Target, ribosomal silencing factor RsfS from Chlorobiaceae (possibly one domain of it): MKSEHESNEAMVQEIEESELLAQRIAELALEKKCEVVKILDVRGLTSITDFFVIATADSERKAKASADHILDELRTEEGERPLHVEGLDSQHWILLDYVDVVVHLFLPDERRFYDLESLWSDAPTTLVG

Starting design, an antibody with heavy-chain and light-chain variable domains, each numbered sequentially from its first residue: VH: EVQLVESGGGLVQPGGSLRLSCAASEFTVSSYEMSWVRQAPGKGLEWVSVIPYRDITYYADSVKGRFTISRDSSKNTLYLQMNSLRAEDTAVYYCARAESFLIFAYWGQGTLVTVSS VL: DIQMTQPPSPLFASVGDRVTITCRASQSISNNLAWYQQKPGKAPKLLIYKASTLQSGVPSRFSGSGSETEFTLTISSLQPDDFATYYCQQYYDRSTTFGQGTKVEIK

A model of the two together, with the target as the first chain:
Amino acid sequence: MKSEHESNEAMVQEIEESELLAQRIAELALEKKCEVVKILDVRGLTSITDFFVIATADSERKAKASADHILDELRTEEGERPLHVEGLDSQHWILLDYVDVVVHLFLPDERRFYDLESLWSDAPTTLVG
Amino acid sequence: EVQLVESGGGLVQPGGSLRLSCAASEFTVSSYEMSWVRQAPGKGLEWVSVIPYRDITYYADSVKGRFTISRDSSKNTLYLQMNSLRAEDTAVYYCARAESFLIFAYWGQGTLVTVSS
Amino acid sequence: DIQMTQPPSPLFASVGDRVTITCRASQSISNNLAWYQQKPGKAPKLLIYKASTLQSGVPSRFSGSGSETEFTLTISSLQPDDFATYYCQQYYDRSTTFGQGTKVEIK
Repeated sequence: MKSEHESNEAMVQEIEESELLAQRIAELALEKKCEVVKILDVRGLTSITDFFVIATADSERKAKASADHILDELRTEEGERPLHVEGLDSQHWILLDYVDVVVHLFLPDERRFYDLESLWSDAPTTLVG
Repeated sequence: EVQLVESGGGLVQPGGSLRLSCAASEFTVSSYEMSWVRQAPGKGLEWVSVIPYRDITYYADSVKGRFTISRDSSKNTLYLQMNSLRAEDTAVYYCARAESFLIFAYWGQGTLVTVSS
Repeated sequence: DIQMTQPPSPLFASVGDRVTITCRASQSISNNLAWYQQKPGKAPKLLIYKASTLQSGVPSRFSGSGSETEFTLTISSLQPDDFATYYCQQYYDRSTTFGQGTKVEIK
């Protein structure tokens, strides 16, 4: 204890890999003109994932294009593949499960209706754009 | 034809627990938004809970923290675990499948839960 | 929560009557309204969704109209099979609510 107290206590908090992934996904959604892109930090609130990224696509075509963009760029840039993907055929609510980050792309009516943000109202939330 | 069959209702004392089941045929429960809706004797309809995706669940305020909706894809069955039951939970409980946005096109025939000392 | 109000029950009618049942929402719900029919001892049956879209298999004597806060279910010529309780439902948000029901009874 005393030796730990006197050793290099100047620890700098680094951004975790999962937080960097969440930020990159939010950026990719914005590149495809998704709206109200939010990152919810659920670390300490659930063991399911570290972060949710929630975004609105104003059309089915934009939702599909945004999902494809995220999938393609993460595969080529990071070598990341999702564990699970849901909603690609309906395109009204698309879920991309990257284990440490879960992405939710909604059409406006679905985002309003399901209101996932209220389920996690205690989560620190960042509006990215 | 789509069918939903509820079971597990019965008489239970206040504070008790009960698990309802809803067996589905002609569709896969995990592919649809599944809901529980209840009706107290002589009263109207009250939405209870919905499971639209995997671990995402929603509850009416009156049951939040006491009831848990779940499903088992291997048995094609929807469940409602009811804990800390109260007299006001007495109702016929319906299993329902929504097309979208909680538009309930398919209903089971219901199972009666009576909470009484 | 969005309150759904239906006028006093029962509504007395005779076979052949034009029957109108109203439903008022406490706030605008656009066209996110459904109508259900329920007979004693039976599950509800979906009649209409999106305020005016007739569910498959429902007789054409049933129709719906309205938007925003005021909605109407109309039965153009009441049949014996139509004596039942009718519920409106808003699905504007995930805290969906039903009206208290309007029972249509024989005069």

None of the binders described here has been made or tested: the structures are computed models, and every effect on binding is a prediction.

## Design 1

The parent is the starting design. Two mutations arrive together: heavy-chain Pro52Phe, in the second heavy-chain loop (CDR-H2), and light-chain Asp93Glu, in the third light-chain loop (CDR-L3). Choose one label for the pair: beneficial, detrimental, or neutral.

Prediction: Detrimental. The pair is expected to bind less well, so the parent stays as it is.

In the parent, heavy-chain Pro52 rests against target Trp93 and Tyr114, while light-chain Asp93 only grazes target Arg112 and Phe113. The model can't place the mutated design reliably, so its contacts can't explain the loss. One possible reason is that Phe52 is too bulky for the spot proline filled, but the two mutations are not separated here.

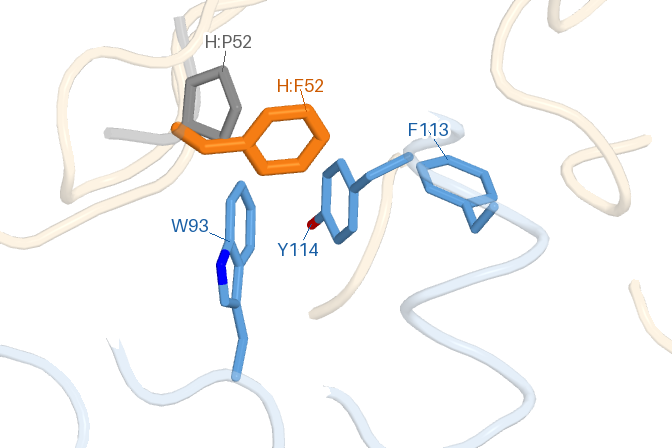
Heavy-chain Pro52Phe laid onto the earlier design's pose, with the old side chain in gray, the new one in orange and target residues Trp93, Phe113 and Tyr114 in blue. Throughout, dashed lines are the polar contacts of just the one model drawn; the description keeps to bonds found in a majority of the models.

## Design 2

The parent is still the starting design. The mutation is heavy-chain Tyr58Phe, near the end of CDR-H2, which removes a single hydroxyl group. What's the likely effect of Tyr58Phe?

Prediction: Likely a gain in binding. Phe58 is carried forward into the new parent.

Heavy-chain Tyr58 hydrogen-bonds to the backbone of target Tyr114 and lies against Tyr114 and Leu119. Phe58 gives up that hydrogen bond, keeps both neighbors and adds target Leu116. Elsewhere, light-chain Arg94 gains a hydrogen bond to the backbone of target Asp115, while heavy-chain Glu33 loses its packing against Tyr114 and heavy-chain Ile56 loses Leu116. A plausible reason for the gain is that a purely nonpolar ring suits the two target leucines better than one carrying a hydroxyl.

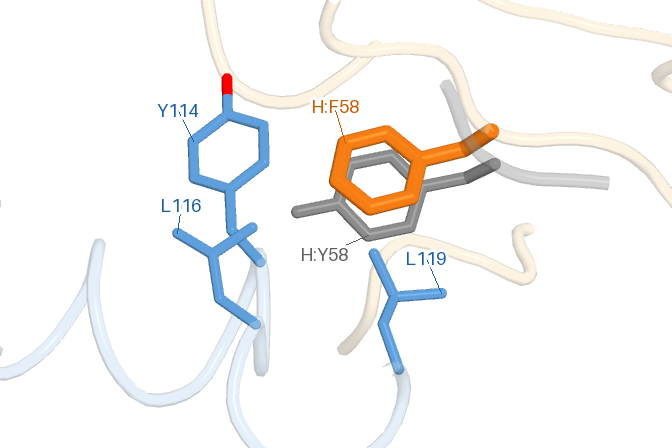
Heavy-chain Tyr58Phe beside target residues Tyr114, Leu116 and Leu119.

## Design 3

The parent now carries heavy-chain Phe58. Two neighbors in CDR-H2 change at once: heavy-chain Tyr53Lys and heavy-chain Arg54Phe. Would this pair hurt how the binder sticks to the target?

Prediction: No, it should help, actually, and by a large margin. Both mutations are carried forward.

In the parent, heavy-chain Tyr53 packs against target Glu86 and Trp93 and hydrogen-bonds to the backbone of Trp93, while heavy-chain Arg54 leans on target His84. After the change, Lys53 has only loose contact with target Glu86, Asp89 and Ser90. Phe54, by contrast, settles against target Glu86, Gly87, Trp93 and Leu95. The new contacts point to Phe54, since an aromatic ring suits nonpolar Trp93 and Leu95 better than a charged arginine. That is an inference, because the two mutations came together.

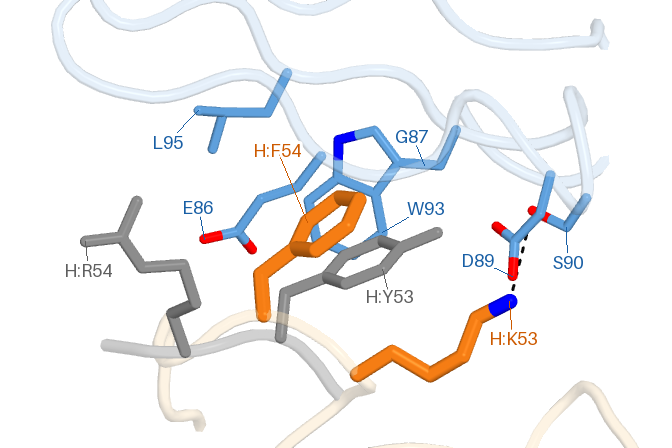
Heavy-chain Arg54Phe and Tyr53Lys, with the old binder laid onto the new pose, near target residues Glu86, Gly87, Asp89, Ser90, Trp93 and Leu95.

## Design 4

The parent now has Lys53, Phe54 and Phe58 in its heavy chain. The mutation is heavy-chain Pro52Val, at the position seen in Design 1. Choose one label for Pro52Val: beneficial, detrimental, or neutral.

Prediction: Beneficial. Val52 joins the parent.

Heavy-chain Pro52 touches target Trp93 and Tyr114, and Val52 keeps only Trp93. The neighbors rearrange as well. Heavy-chain Lys53 now packs against target Glu86 and Trp93 and hydrogen-bonds to the backbone of Trp93, while heavy-chain Phe54 loses its contacts with those same two residues. The gain may come from valine being small and nonpolar, so that it stays against Trp93 without crowding Lys53.

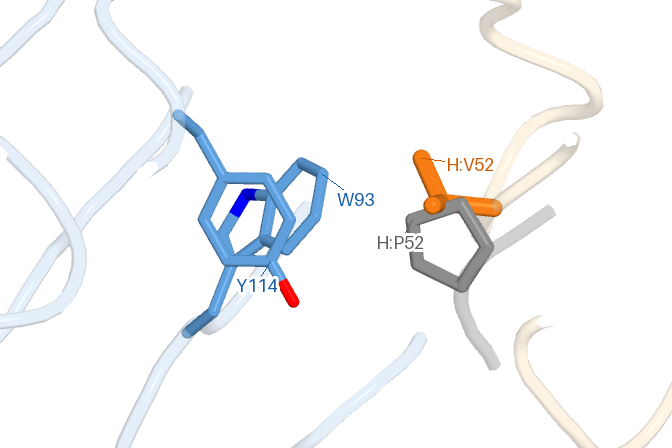
Heavy-chain Pro52Val beside target residues Trp93 and Tyr114.

## Design 5

The parent now includes heavy-chain Val52. The mutation is light-chain Tyr92Phe, in CDR-L3, and again only a hydroxyl is lost. What's the likely effect of Tyr92Phe?

Prediction: Likely no real change. The parent keeps Tyr92.

Light-chain Tyr92 packs against target Arg112 and hydrogen-bonds to it through its own backbone. Phe92 does both as well. Since the hydrogen bond comes from the backbone rather than the side chain, the hydroxyl probably contributes little here.

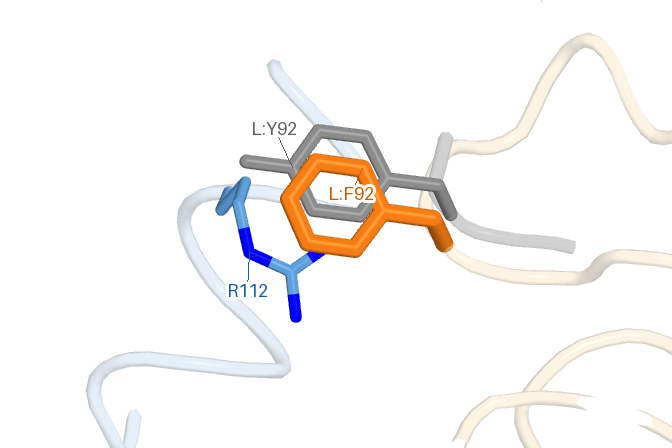
Light-chain Tyr92Phe beside target residue Arg112.

## Design 6

The parent is unchanged. Two mutations come together: heavy-chain Lys53Val, in CDR-H2, and light-chain Asn32Glu, in the first light-chain loop (CDR-L1). Would this pair hurt how the binder sticks to the target?

Prediction: Yes, it's predicted to hurt. The parent keeps Lys53 and Asn32.

Heavy-chain Lys53 lies along target Glu86, Trp93 and Leu95 and hydrogen-bonds to the backbone of Trp93. The shorter Val53 has only slight contact with Glu86. On the light chain, Asn32 brushes target Arg112, whereas Glu32 brings a negative charge close to the negative charge of target Asp109. Lost reach and charge repulsion could each contribute, and this design can't tell them apart.

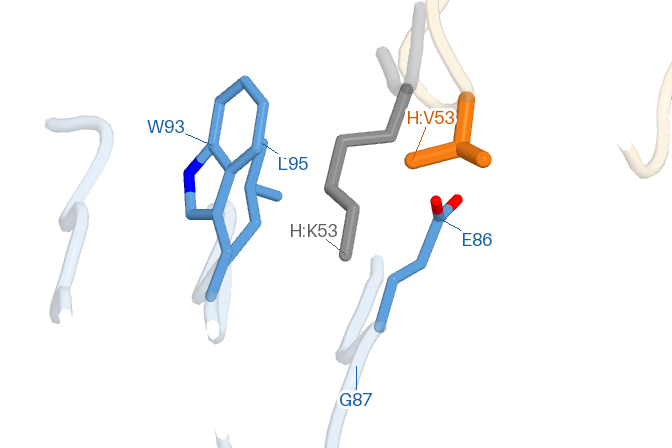
Heavy-chain Lys53Val near target residues Glu86, Gly87, Trp93 and Leu95.

## Design 7

The same parent receives heavy-chain Phe58Met, in CDR-H2, together with light-chain Tyr92Phe, the mutation from Design 5. Choose one label for the pair: beneficial, detrimental, or neutral.

Prediction: Neutral. The parent keeps Phe58 and Tyr92.

Heavy-chain Phe58 packs against target Leu116 and Leu119, while Met58 packs against Tyr114 and Leu119. Light-chain Phe92 repeats the contacts of Tyr92. Small changes elsewhere go both ways: heavy-chain Phe101 gains a backbone hydrogen bond to target Tyr114 and light-chain Arg94 reaches Leu119, but heavy-chain Phe54 loses Asp97 and heavy-chain Ile56 loses Trp93. As Tyr92Phe alone is also predicted neutral, Met58 probably does about as well as Phe58, perhaps because both are large and nonpolar.

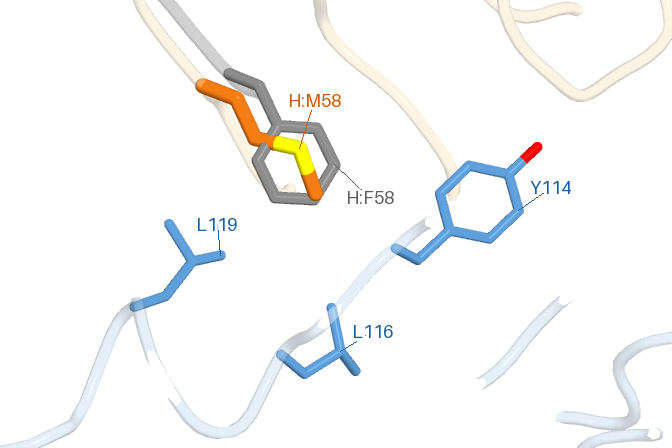
Heavy-chain Phe58Met beside target residues Tyr114, Leu116 and Leu119.

## Design 8

The parent is still the one from Design 4. The mutation is heavy-chain Phe54Thr, in CDR-H2, a small polar side chain in place of an aromatic ring. What's the likely effect of Phe54Thr?

Prediction: Likely a loss in binding, and a large one. The parent keeps Phe54.

Heavy-chain Phe54 sits among target Ile48, Leu95, Asp97 and Val102. Thr54 holds on to Leu95 alone. Next to it, heavy-chain Lys53 also loses its packing against target Glu86 and Trp93 and its hydrogen bond to the backbone of Trp93. Threonine is probably too small and too polar to replace the ring in this largely nonpolar spot. With only one mutation made, the loss traces to position 54.

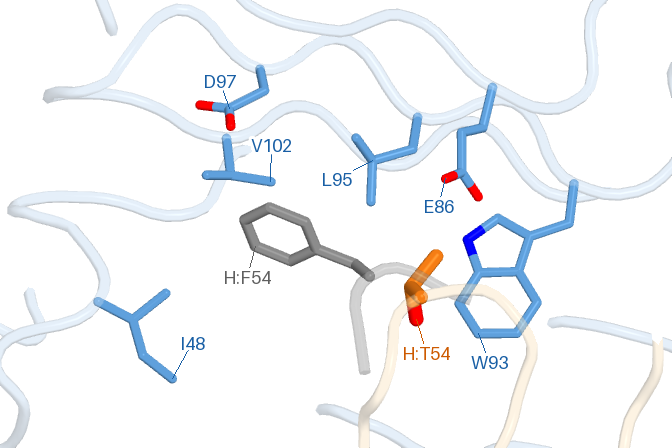
Heavy-chain Phe54Thr near target residues Ile48, Glu86, Trp93, Leu95, Asp97 and Val102.

## Design 9

The same parent takes two neighboring mutations, heavy-chain Lys53Tyr and heavy-chain Phe54Arg, which restore the starting residues at both positions. Would this pair hurt how the binder sticks to the target?

Prediction: Yes, it's predicted to hurt, and badly. The parent keeps Lys53 and Phe54.

Heavy-chain Tyr53 still packs against target Glu86, Trp93 and Leu95, but the hydrogen bond from Lys53 to the backbone of Trp93 is gone. Arg54 forms a salt bridge with target Asp97 and touches Leu95, yet gives up Ile48 and Val102. Heavy-chain Ile56 also loses Trp93. The likely lesson is that one salt bridge doesn't make up for a lost nonpolar ring, though the pair is not separated.

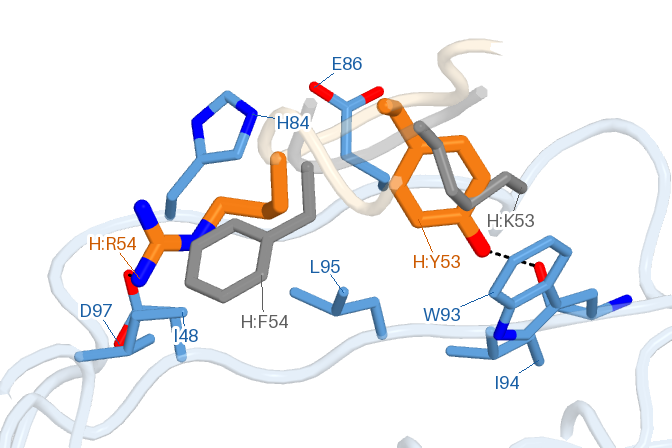
Heavy-chain Phe54Arg and Lys53Tyr near target residues Ile48, His84, Glu86, Trp93, Ile94, Leu95 and Asp97.

## Design 10

The parent remains the same. The mutation is heavy-chain Phe101His, in the third heavy-chain loop (CDR-H3). Choose one label for Phe101His: beneficial, detrimental, or neutral.

Prediction: Neutral. The parent keeps Phe101.

Heavy-chain Phe101 packs against target Asp109, Glu110 and Phe113. His101 loses Asp109, keeps the other two, adds Tyr114 and forms a hydrogen bond to Glu110. The new polar contact may offset what the less greasy ring gives up.

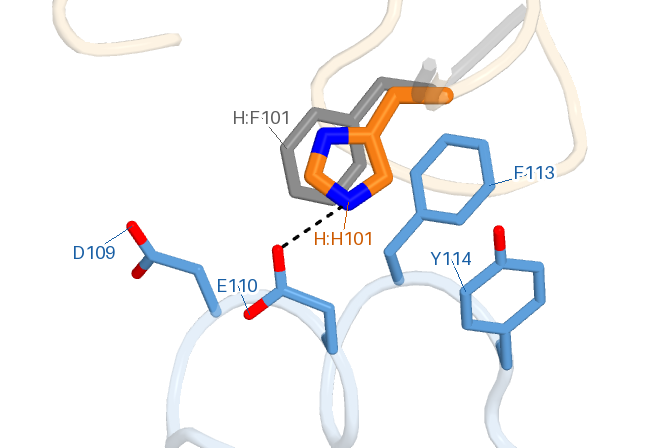
Heavy-chain Phe101His near target residues Asp109, Glu110, Phe113 and Tyr114.

## Design 11

The same parent takes one mutation on each chain: heavy-chain Lys53Met, in CDR-H2, and light-chain Arg94Val, in CDR-L3. Both swap a positive charge for a nonpolar side chain. What's the likely effect of the pair?

Prediction: Likely a gain in binding. Met53 and Val94 are both carried forward.

Heavy-chain Met53 stays against target Glu86, Trp93 and Leu95 but drops the hydrogen bond to the backbone of Trp93. Light-chain Arg94 gives up much more: a salt bridge with target Asp115, hydrogen bonds to Ser118 and to the backbones of Tyr114 and Asp115, and its packing against Tyr114. Val94 keeps the backbone-to-backbone hydrogen bond with Phe113 and the packing there. Heavy-chain Val52 gains Tyr114. A count of contacts would not foresee this gain. One possible reason is that charged side chains pay a price for leaving water, but neither mutation can be credited alone.

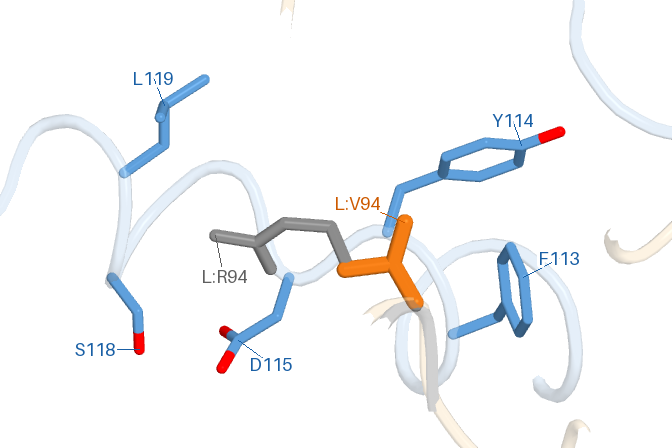
Light-chain Arg94Val near target residues Phe113, Tyr114, Asp115, Ser118 and Leu119.

## Design 12

The parent now carries heavy-chain Met53 and light-chain Val94. Two heavy-chain mutations come together: Val52Tyr, in CDR-H2, and Phe101Leu, in CDR-H3. Would this pair hurt how the binder sticks to the target?

Prediction: Yes, it's predicted to hurt, by a wide margin. The parent keeps Val52 and Phe101.

Heavy-chain Val52 touches target Trp93 and Tyr114, and Tyr52 keeps only Tyr114. Around it, Met53 loses Glu86, Phe54 loses Asp97, and Ile56 trades Trp93 for Leu119. Leu101 keeps all the contacts of Phe101 and adds Tyr114, including a backbone hydrogen bond. The contacts therefore cast suspicion on Tyr52, probably too large here, but the pair leaves that unproven.

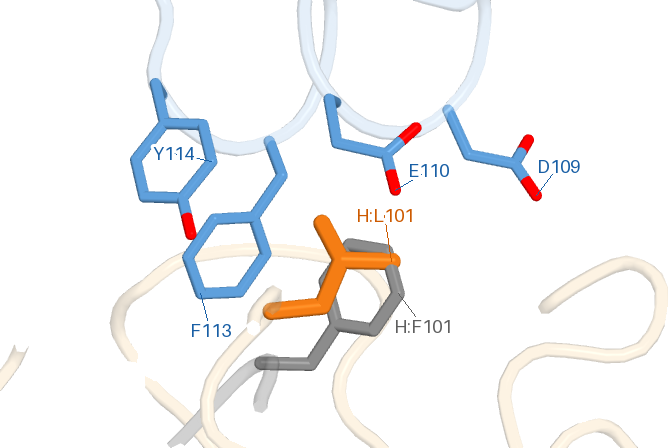
Heavy-chain Phe101Leu near target residues Asp109, Glu110, Phe113 and Tyr114.

## Design 13

The parent is the one from Design 11. The mutation is heavy-chain Val52Ile, which adds one carbon to the side chain. Choose one label for Val52Ile: beneficial, detrimental, or neutral.

Prediction: Detrimental. The parent keeps Val52.

Heavy-chain Ile52 touches the same target residues as Val52, Trp93 and Tyr114, so the contacts don't explain the loss. Tight space around position 52 is a reasonable guess.

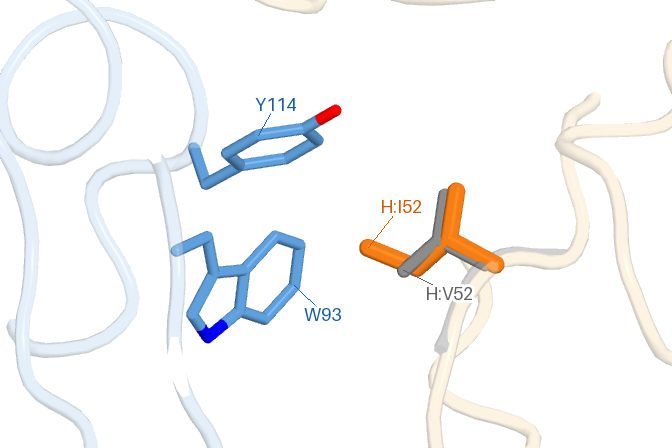
Heavy-chain Val52Ile beside target residues Trp93 and Tyr114.

## Design 14

The same parent takes light-chain Asp93Lys, in CDR-L3, turning a negative charge into a positive one. What's the likely effect of Asp93Lys?

Prediction: Likely no real change. The parent keeps Asp93.

Both light-chain Asp93 and Lys93 make only glancing contact with target Arg112 and Phe113. Heavy-chain Phe54 loses Val102, with no clear cost. A side chain this lightly engaged probably has little influence, whatever its charge.

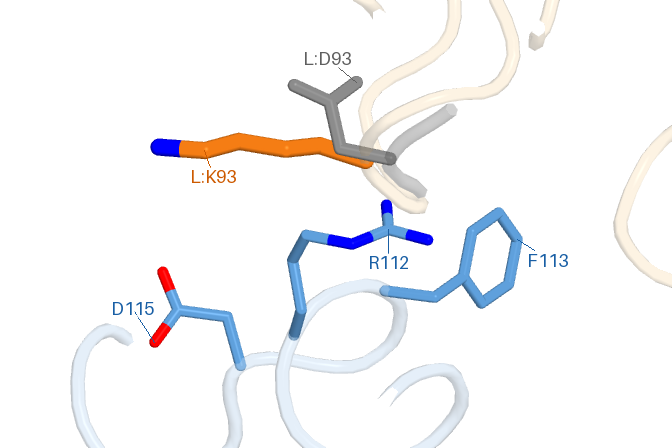
Light-chain Asp93Lys near target residues Arg112, Phe113 and Asp115.

## Design 15

The same parent takes heavy-chain Val52Gly, in CDR-H2, which removes the side chain altogether. Would Val52Gly hurt how this binder sticks to the target?

Prediction: Yes, it's predicted to hurt, and severely. The parent keeps Val52.

Heavy-chain Gly52 has no lasting contact with the target, so both Trp93 and Tyr114 are lost at this position. Heavy-chain Phe54 shifts toward target Glu86 and Trp93 and away from Asp97 and Val102, while Met53 loses Glu86. The likely reason is simply that glycine has no side chain to fill the space.

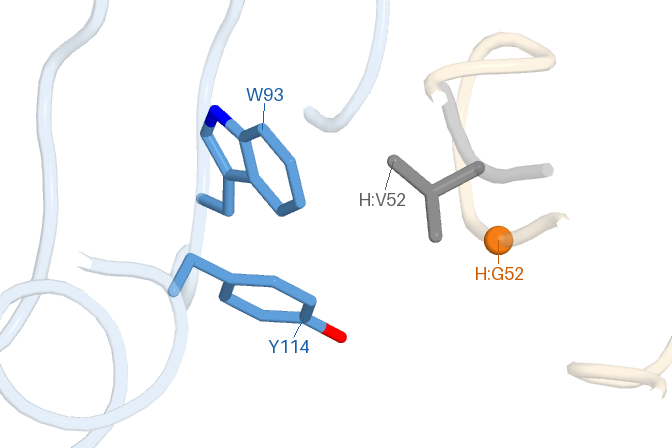
Heavy-chain Val52Gly beside target residues Trp93 and Tyr114.

## Design 16

The same parent takes light-chain Asp93Glu, one half of the pair in Design 1, now on its own. Choose one label for Asp93Glu: beneficial, detrimental, or neutral.

Prediction: Neutral. The parent keeps Asp93.

Light-chain Glu93, like Asp93, only skims target Arg112 and Phe113, and its charge is the same. This suggests that heavy-chain Pro52Phe caused most of the loss in Design 1, although the parent was different then.

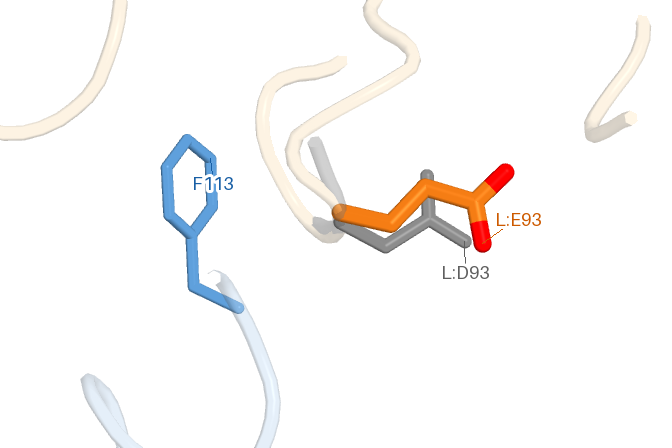
Light-chain Asp93Glu beside target residue Phe113.

## Design 17

The same parent takes two heavy-chain mutations: Ile56Ser, in CDR-H2, and Leu102Gln, in CDR-H3. Both replace a nonpolar side chain with a polar one. What's the likely effect of the pair?

Prediction: Likely a loss in binding, and a large one. The parent stays as it is.

Heavy-chain Ile56 packs against target Trp93 and Leu116, and Ser56 keeps no steady contact with either. Heavy-chain Gln102 still rests on target Phe113, as Leu102 does. The small, polar serine is the likelier culprit, but the pair does not isolate it.

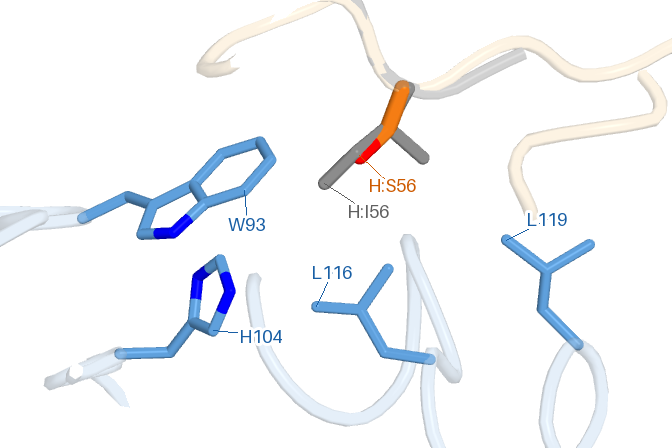
Heavy-chain Ile56Ser near target residues Trp93, His104, Leu116 and Leu119.

## The best design

The overall best is Design 11. It differs from the start by heavy-chain Pro52Val, Tyr53Met, Arg54Phe and Tyr58Phe and light-chain Arg94Val, and is predicted to bind far better.

Best design: VH: EVQLVESGGGLVQPGGSLRLSCAASEFTVSSYEMSWVRQAPGKGLEWVSVIVMFDITFYADSVKGRFTISRDSSKNTLYLQMNSLRAEDTAVYYCARAESFLIFAYWGQGTLVTVSS VL: DIQMTQPPSPLFASVGDRVTITCRASQSISNNLAWYQQKPGKAPKLLIYKASTLQSGVPSRFSGSGSETEFTLTISSLQPDDFATYYCQQYYDVSTTFGQGTKVEIK

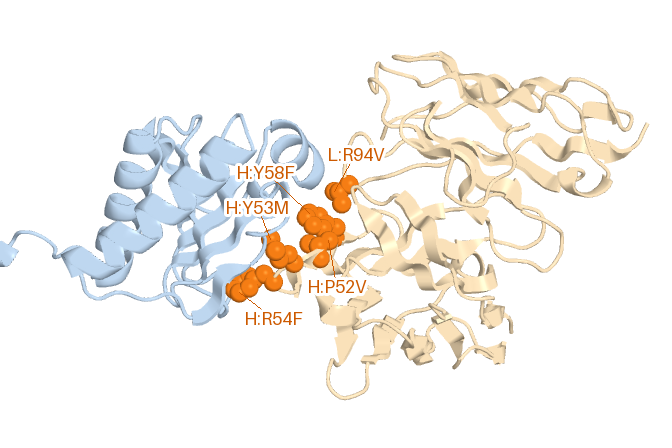
The whole final complex, with the target in pale blue, the binder in pale orange and the side chains that differ from the start as orange spheres.

## What this target wants from a binder

The predictions favor a nonpolar CDR-H2 laid against target Trp93, Leu95, Tyr114, Leu116 and Leu119. Heavy-chain position 54 matters most clearly: it wants an aromatic ring, and threonine alone is costly. Position 52 wants valine. Glycine is too little and isoleucine already too much, while phenylalanine and tyrosine fare poorly in pairs. Position 58 accepts phenylalanine and probably methionine, both nonpolar, and phenylalanine is favored over tyrosine. Position 53 seems to want a long side chain such as methionine or lysine, and position 56 seems to want isoleucine, though the evidence at both comes from paired mutations.

In CDR-H3, heavy-chain position 101 takes phenylalanine or histidine about equally well. In the light chain, valine at position 94 is part of a winning pair, position 92 accepts tyrosine or phenylalanine, and position 93 tolerates either charge.

What to avoid is a polar or charged side chain at heavy-chain position 54, even one that gains a salt bridge, and anything bulky at position 52. A negative charge near target Asp109 is also a probable risk.